Target, bacterial acyl carrier protein: MENQIREFIETTFLVQFGTDIDEHTDLFKAGVIDSFGYVQLIHFIEREFSITYTEEEMLTQILTTFDSLVESVRDKVALA

Starting minibinder, 66 residues: MKELRRMVYFVVQNADTEDEFLAQLAEAVETYKAWAGLPPPSPEQQAQIEAIAEEGLRLFRERLAQ

In silico complex, binder last:
């Protein structure tokens, strides 16, 4: 789970964990992702882990760090 | 339009001022059009885009008023 998300972020947004960002870096404020990049990331996660984020979840959850994103995915998979 | 709606919701949650929101909203719409490969949107597509943008502004103003 974590390694797949890490790899997608690094390859899609051209950054390296440990060098450019860490698990606590706000990826939007750091300029790593924009709104489209965020939607690409959510789509990857939905496909990769067979989960779905509702519009309400998209409006209420702010998943701009690696740690928050992984926690959200873990919770969604557990409830599936 | 699911992708555009998701892009707009992200902007609603992450913009700090209305000026920033409007700038990021405009960018999101243009990025979506380019990604979707739209020639000029059909009247129906344009109406959907405008409805999503209008909803986003309303939601942003509600968030800001909290």
């Amino acid at each position: 789970m974590e390694n797949q998300i890490r790899e997608f972020i690094e390859t899609t947004f051209l950054v390296q964990f440990g060098t450019d960002i860490d698990e606590h870096t706000d990826l939007f404020k750091a300029g790593v992702i924009d709104s489209f990049g965020y939607v690409q990331l959510i789509h990857f996660i939905e496909r990769e882990f067979s989960i779905t984020y509702t519009e309400e979840e998209m409006l209420t959850q702010i998943l701009t760090t690696f740690d928050s994103l992984v926690e959200s995915v873990r919770d969604k998979v557990a409830l599936a | 339009m699911k992708e555009l709606r998701r892009m707009v919701y992200f902007v609603v949650q992450n913009a700090d001022t209305e000026d920033e929101f409007l700038a990021q909203l405009a960018e999101a719409v243009e990025t979506y059009k380019a990604w979707a490969g739209l020639p000029p949107p059909s009247p129906e597509q344009q109406a959907q885009i405008e409805a999503i943008a209008e909803e986003g502004l309303r939601l942003f103003r509600e968030r800001l008023a909290q």

The site was a largely helical surface of the target, with nonpolar patches around F28, F36, V39, M58 and L59 and acidic side chains at D34, E46 and E55. The binder faced it mainly with its first helix. All structures and effects on binding were computed, and none was measured. Each mutant was built from, and compared with, the running best, initially the starting design.

R5E/M7F was predicted to weaken binding greatly. Binder R5 had formed a salt bridge with target E55, while M7 lay against target S35, F36 and V39. Like-charge repulsion or a rigid ring could each have been disruptive, but the mutant could not be placed reliably enough to tell.

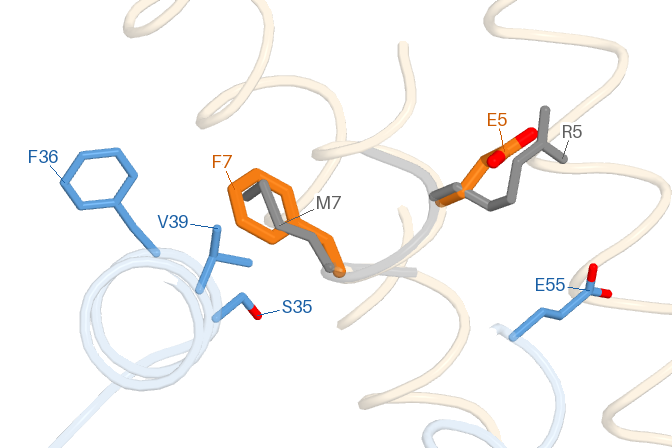
M7F and R5E near target S35, F36, V39 and E55, with old side chains gray, new ones orange and target residues blue. Only one of the repeated predictions is pictured each time, with dashes for its possible hydrogen bonds; some don't hold up in repeat predictions, and the text doesn't count them.

Y9V/A23S left predicted affinity about the same. Valine kept the tyrosine's contacts with target E55, M58 and L59, suggesting that position 9 did not require a ring. Binder position 23 had no steady partner in either form, and the contact between binder L59 and target L59 lapsed. The starting design was retained.

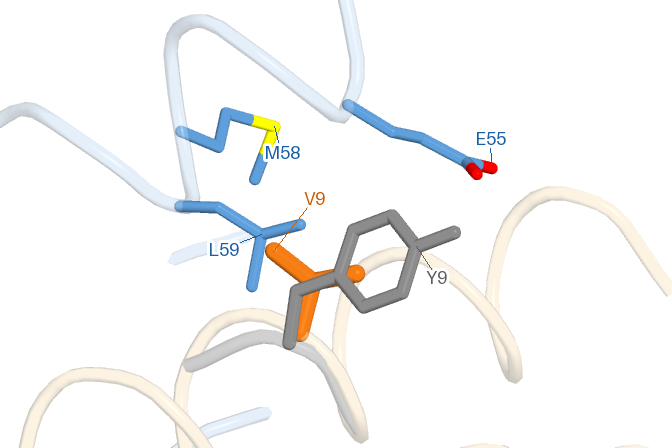
Y9V beside target E55, M58 and L59.

With R6K/T31S, predicted affinity decreased. Binder R6 had made a salt bridge with target E46, hydrogen-bonded to the backbone of target Y53 and touched target M58. Lysine kept only the last contact, perhaps because one amino group cannot span partners as arginine's broad guanidinium can. Serine, a methyl group smaller than threonine, only grazed target F36. New polar contacts with target K29 did not compensate.

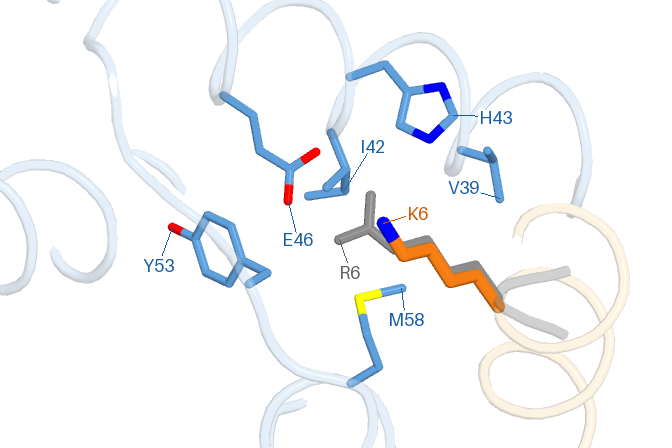
R6K with target E46, Y53 and M58.

E3Y/Y9F had little effect on predicted affinity. Tyrosine at binder position 3 added target F36 and H43 to the existing contact with V39, while phenylalanine at position 9 kept target E55 and L59 but lost M58. The effects may have offset each other or both been small, and neither change was kept.

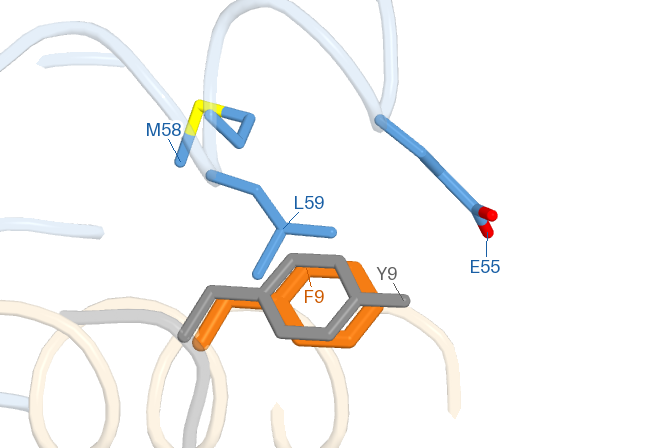
Y9F near target E55, M58 and L59.

F10H/Q13N was expected to reduce affinity. Binder F10 had nestled among target F28, D34, S35, Y38 and T64, and the smaller, more polar histidine lost D34 and T64. Asparagine preserved glutamine's hydrogen bond to the backbone of target L59 but no longer packed against that residue. Both changes thus gave up packing.

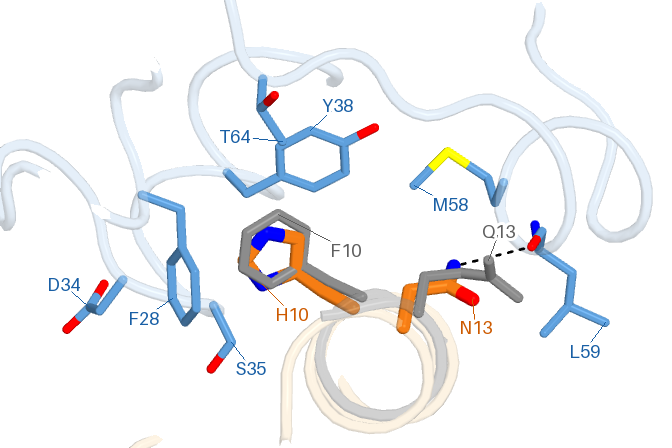
F10H and Q13N among target F28, S35, Y38, L59 and T64.

Predicted affinity fell with M7Q/Y9R, despite new polar interactions. Binder Q7 kept methionine's neighbors and hydrogen-bonded to target S35, while R9 gained a salt bridge with target E55 but lost M58. The two L59 residues also parted. The new bonds may not have repaid the cost of removing water from polar groups beside nonpolar surfaces.

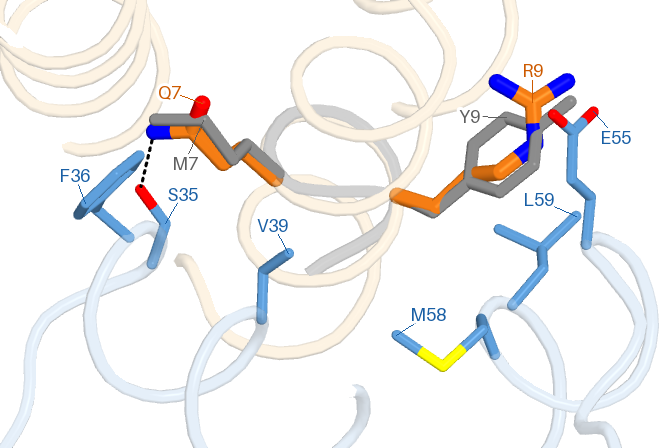
M7Q and Y9R with target S35, F36, V39, E55 and L59.

M7K/L59T was predicted to destabilize the complex severely. It introduced a charge where binder M7 had met target F36 and V39, and shortened the third-helix leucine that had touched target L59. Burying lysine was a plausible penalty, although no dependable binding arrangement emerged to support that reading.

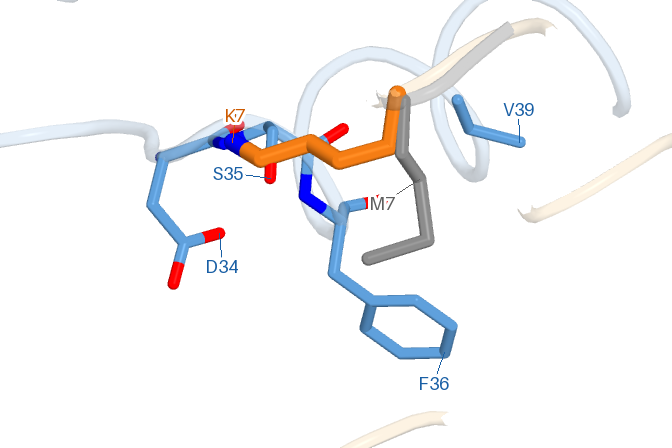
M7K near target S35, F36 and V39, with the mutant laid onto the earlier design's pose.

R5H/F10L caused a large decrease in predicted affinity. Histidine, shorter and mostly neutral, was unlikely to reproduce the salt bridge from binder R5 to target E55, and leucine lacked the flat ring that had met target F28 and Y38. The mutant's position on the target was too uncertain for new contacts to be assigned.

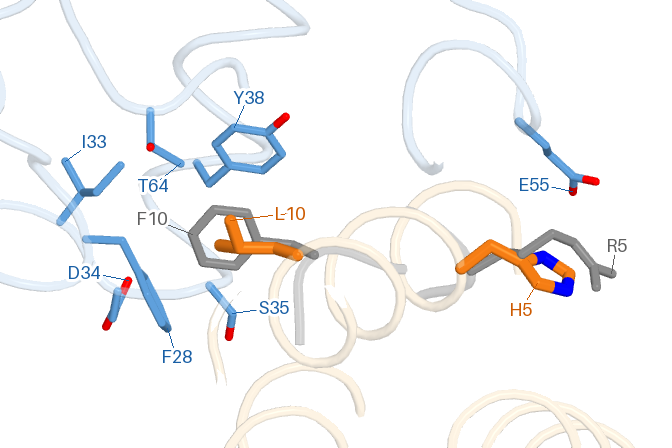
F10L and R5H near target F28, Y38, E55 and T64.

Q13L/Q24L was predicted to strengthen binding. Binder L13 gave up the hydrogen bond to the backbone of target L59 but packed against both L59 and I62. On the second helix, L24 rested on target F28, which glutamine had only brushed. Both leucines matched nonpolar side chains to nonpolar partners, a likely source of the gain, though their shares could not be separated. This mutant became the running best.

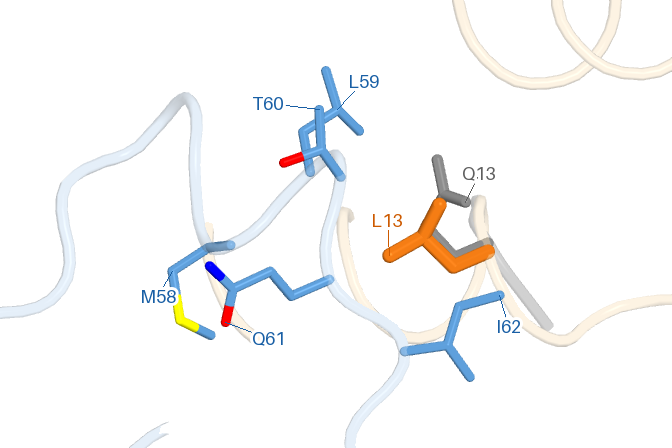
Q13L beside target L59 and I62.

Predicted affinity decreased with R6Y/L24A. Binder Y6 lay against target E55 and M58 but lacked arginine's bonds to E46 and the Y53 backbone. Alanine at position 24 was too short to maintain contact with target F28. Either loss could have mattered, and an added contact between binder L13 and target T60 did not offset them.

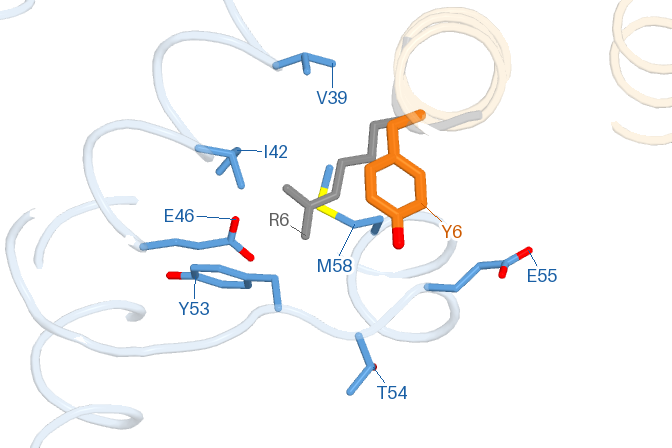
R6Y with target E46, Y53, E55 and M58.

Y9N/F10Y was expected to reduce affinity sharply. Binder N9 retained only target L59, losing E55 and M58. Y10 gained target I33 and D34 but lost T64, and binder L13 came away from target I62. The small polar residue probably covered its patch poorly, and the added hydroxyl may have shifted the neighboring ring.

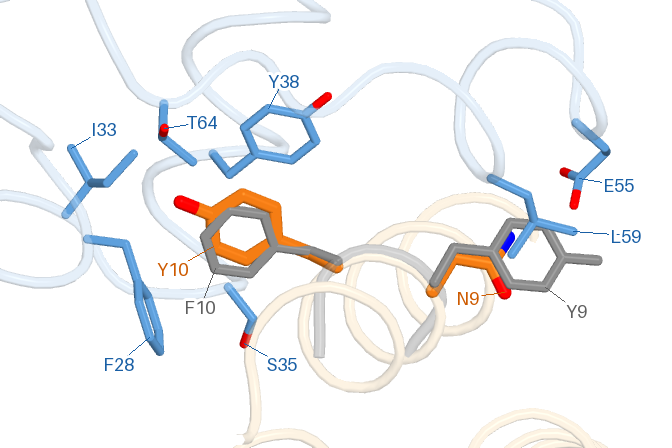
F10Y and Y9N near target F28, I33, Y38, E55 and L59.

With E3K/A28I, predicted affinity fell steeply. The changes reversed a charge beside target V39 and enlarged a binder alanine that had scarcely reached target S35. A bulky, branched side chain might have crowded the interface, but the model found no reliable placement and the cause remained unclear.

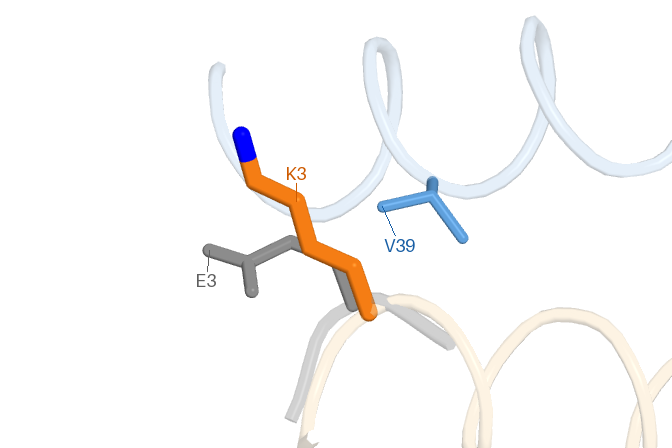
E3K beside target V39.

R5M/L59F left predicted affinity essentially unchanged. Methionine lost the salt bridge and nearly all contact with target E55, while phenylalanine kept the contact with target L59, and binder L13 picked up target T60. The salt bridge therefore appeared dispensable, at least alongside the larger residue at binder position 59. The running best stood.

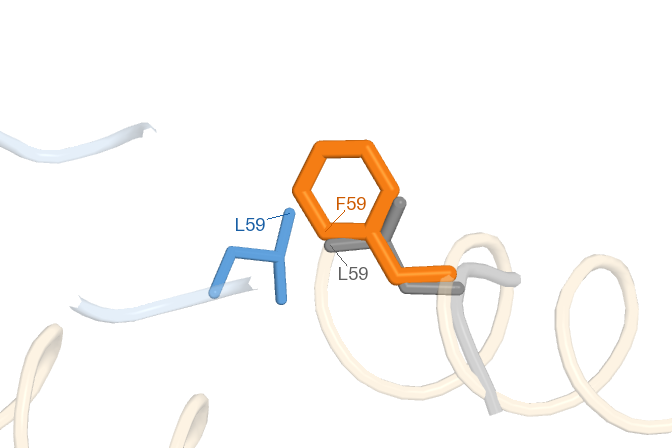
L59F against target L59.

E3A/L24A was predicted to weaken binding. Binder A3 made only glancing contact with target V39, and A24 again failed to hold target F28. Both changes removed carbon atoms that had covered nonpolar surface. The second decline involving L24A suggested a role for the leucine, although the change was never tested alone.

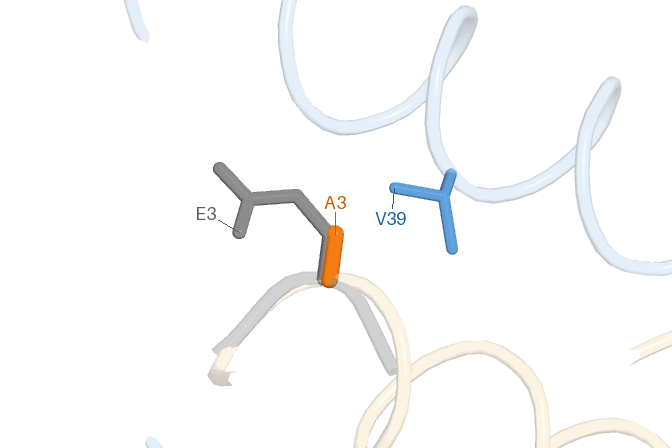
E3A beside target V39.

Y9L/F10M lowered predicted affinity. Binder L9 lost target M58, M10 lost target T64, and binder L13 and L59 separated from target I62 and L59, respectively. Both replacements were hydrophobic, so shape probably mattered too: flexible methionine may have filled the site less well than a ring.

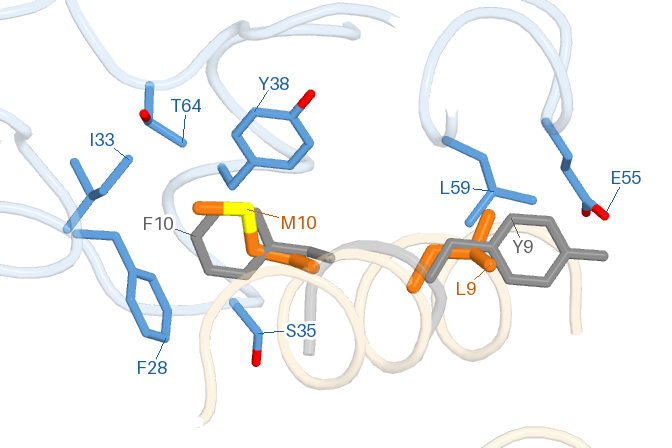
F10M and Y9L near target F28, Y38, E55, L59 and T64.

E3D/A28I was predicted to destabilize the complex. Binder D3 kept target V39 and hydrogen-bonded to H43, I28 pressed against target S35, and F10 gained target I33. However, binder T31 lost target F36, hinting that isoleucine displaced the second helix. The decline was milder than with E3K/A28I, suggesting that aspartate suited position 3 better than lysine in this background.

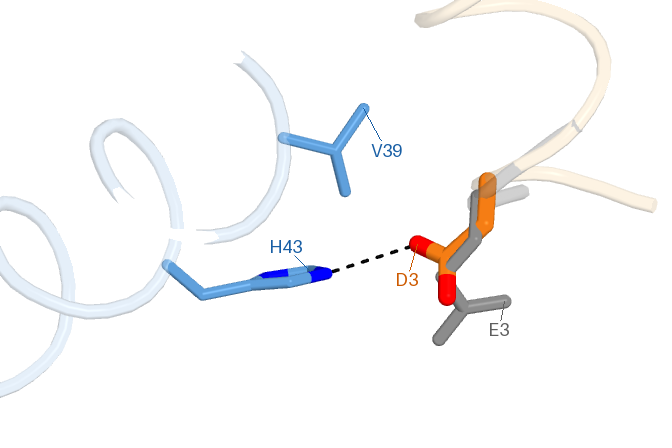
D3, from the change E3D, with target V39 and H43.

Predicted affinity rose with L25V/P39E. Neither binder position, one in the second helix and the other in a loop, touched the target steadily before or after. Contacts therefore did not explain the gain, which may have come indirectly through the binder's fold. Both changes were carried forward in the new running best.

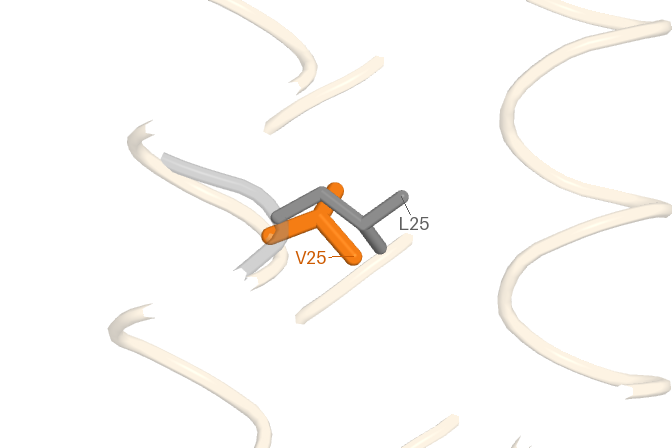
L25V, with no target residue close enough to be drawn.

R6L/L59R was predicted to weaken binding substantially. Binder L6 still touched target M58 but could not bond to E46 or the Y53 backbone. R59 stayed against target L59, bringing a charge near a nonpolar surface. Binder Y9 and V12 also lost target M58 and L59, respectively, suggesting that this end of the interface had loosened.

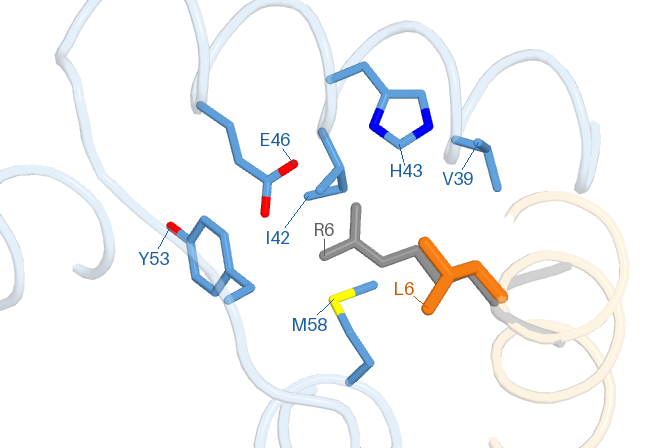
R6L with target E46, Y53 and M58.

F10V/L13G produced a large fall in predicted affinity. Binder V10 kept target F28, S35 and Y38 but lost T64, while G13 lost target L59 and hardly touched I62. Both changes removed nonpolar bulk, and glycine may also have made the first helix less stable.

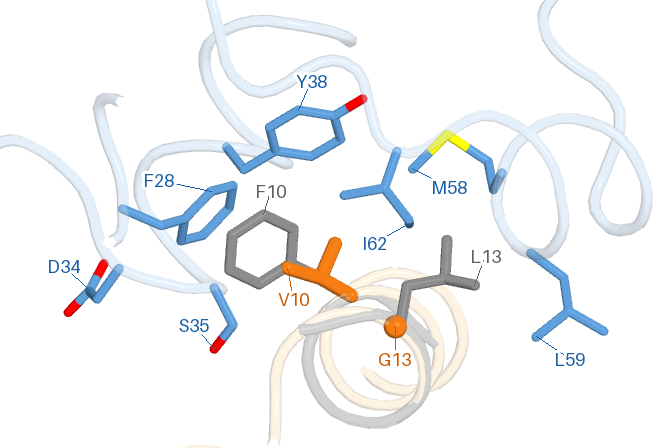
F10V and L13G near target F28, S35, Y38, L59 and I62.

The best design overall carried Q13L/Q24L/L25V/P39E. Its predicted affinity was far higher than that of the starting design, and its interface was modelled with confidence.

Final sequence: MKELRRMVYFVVLNADTEDEFLALVAEAVETYKAWAGLEPPSPEQQAQIEAIAEEGLRLFRERLAQ

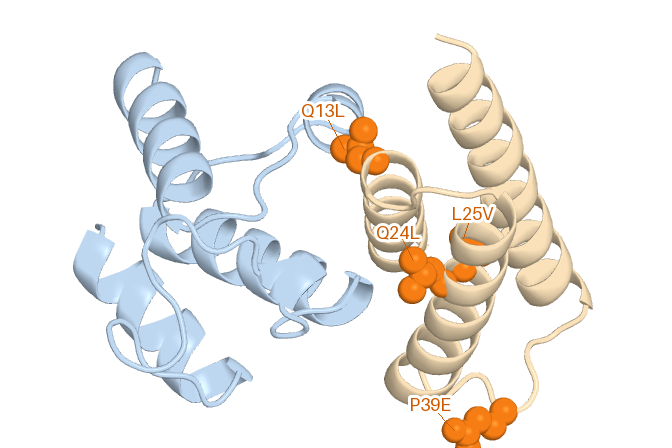
The whole final complex, with the target pale blue, the binder pale orange and side chains that differ from the start as orange spheres.

Because changes came in pairs, the preferences at single positions remained inferences. The predictions favored a first helix presenting nonpolar side chains: M7 against target F36 and V39, F10 among target F28, Y38 and T64, and L13 against target L59 and I62. Binder R6 supplied the main polar anchor, reaching target E46 and the Y53 backbone. Every mutant that replaced R6, M7 or F10 had lower predicted affinity.

Binder position 9, over target E55, M58 and L59, tolerated valine or phenylalanine as well as tyrosine, and R5 appeared replaceable by methionine alongside L59F. On the second helix, T31 and W35 covered target F36, and the predictions favored keeping A28 small. They also favored L24, although its contact with target F28 was not evident in the final model, and the V25/E39 pair away from the interface. They disfavored polar or charged replacements on the nonpolar patches, even ones that added a hydrogen bond or salt bridge, and trimming interface side chains to alanine or glycine.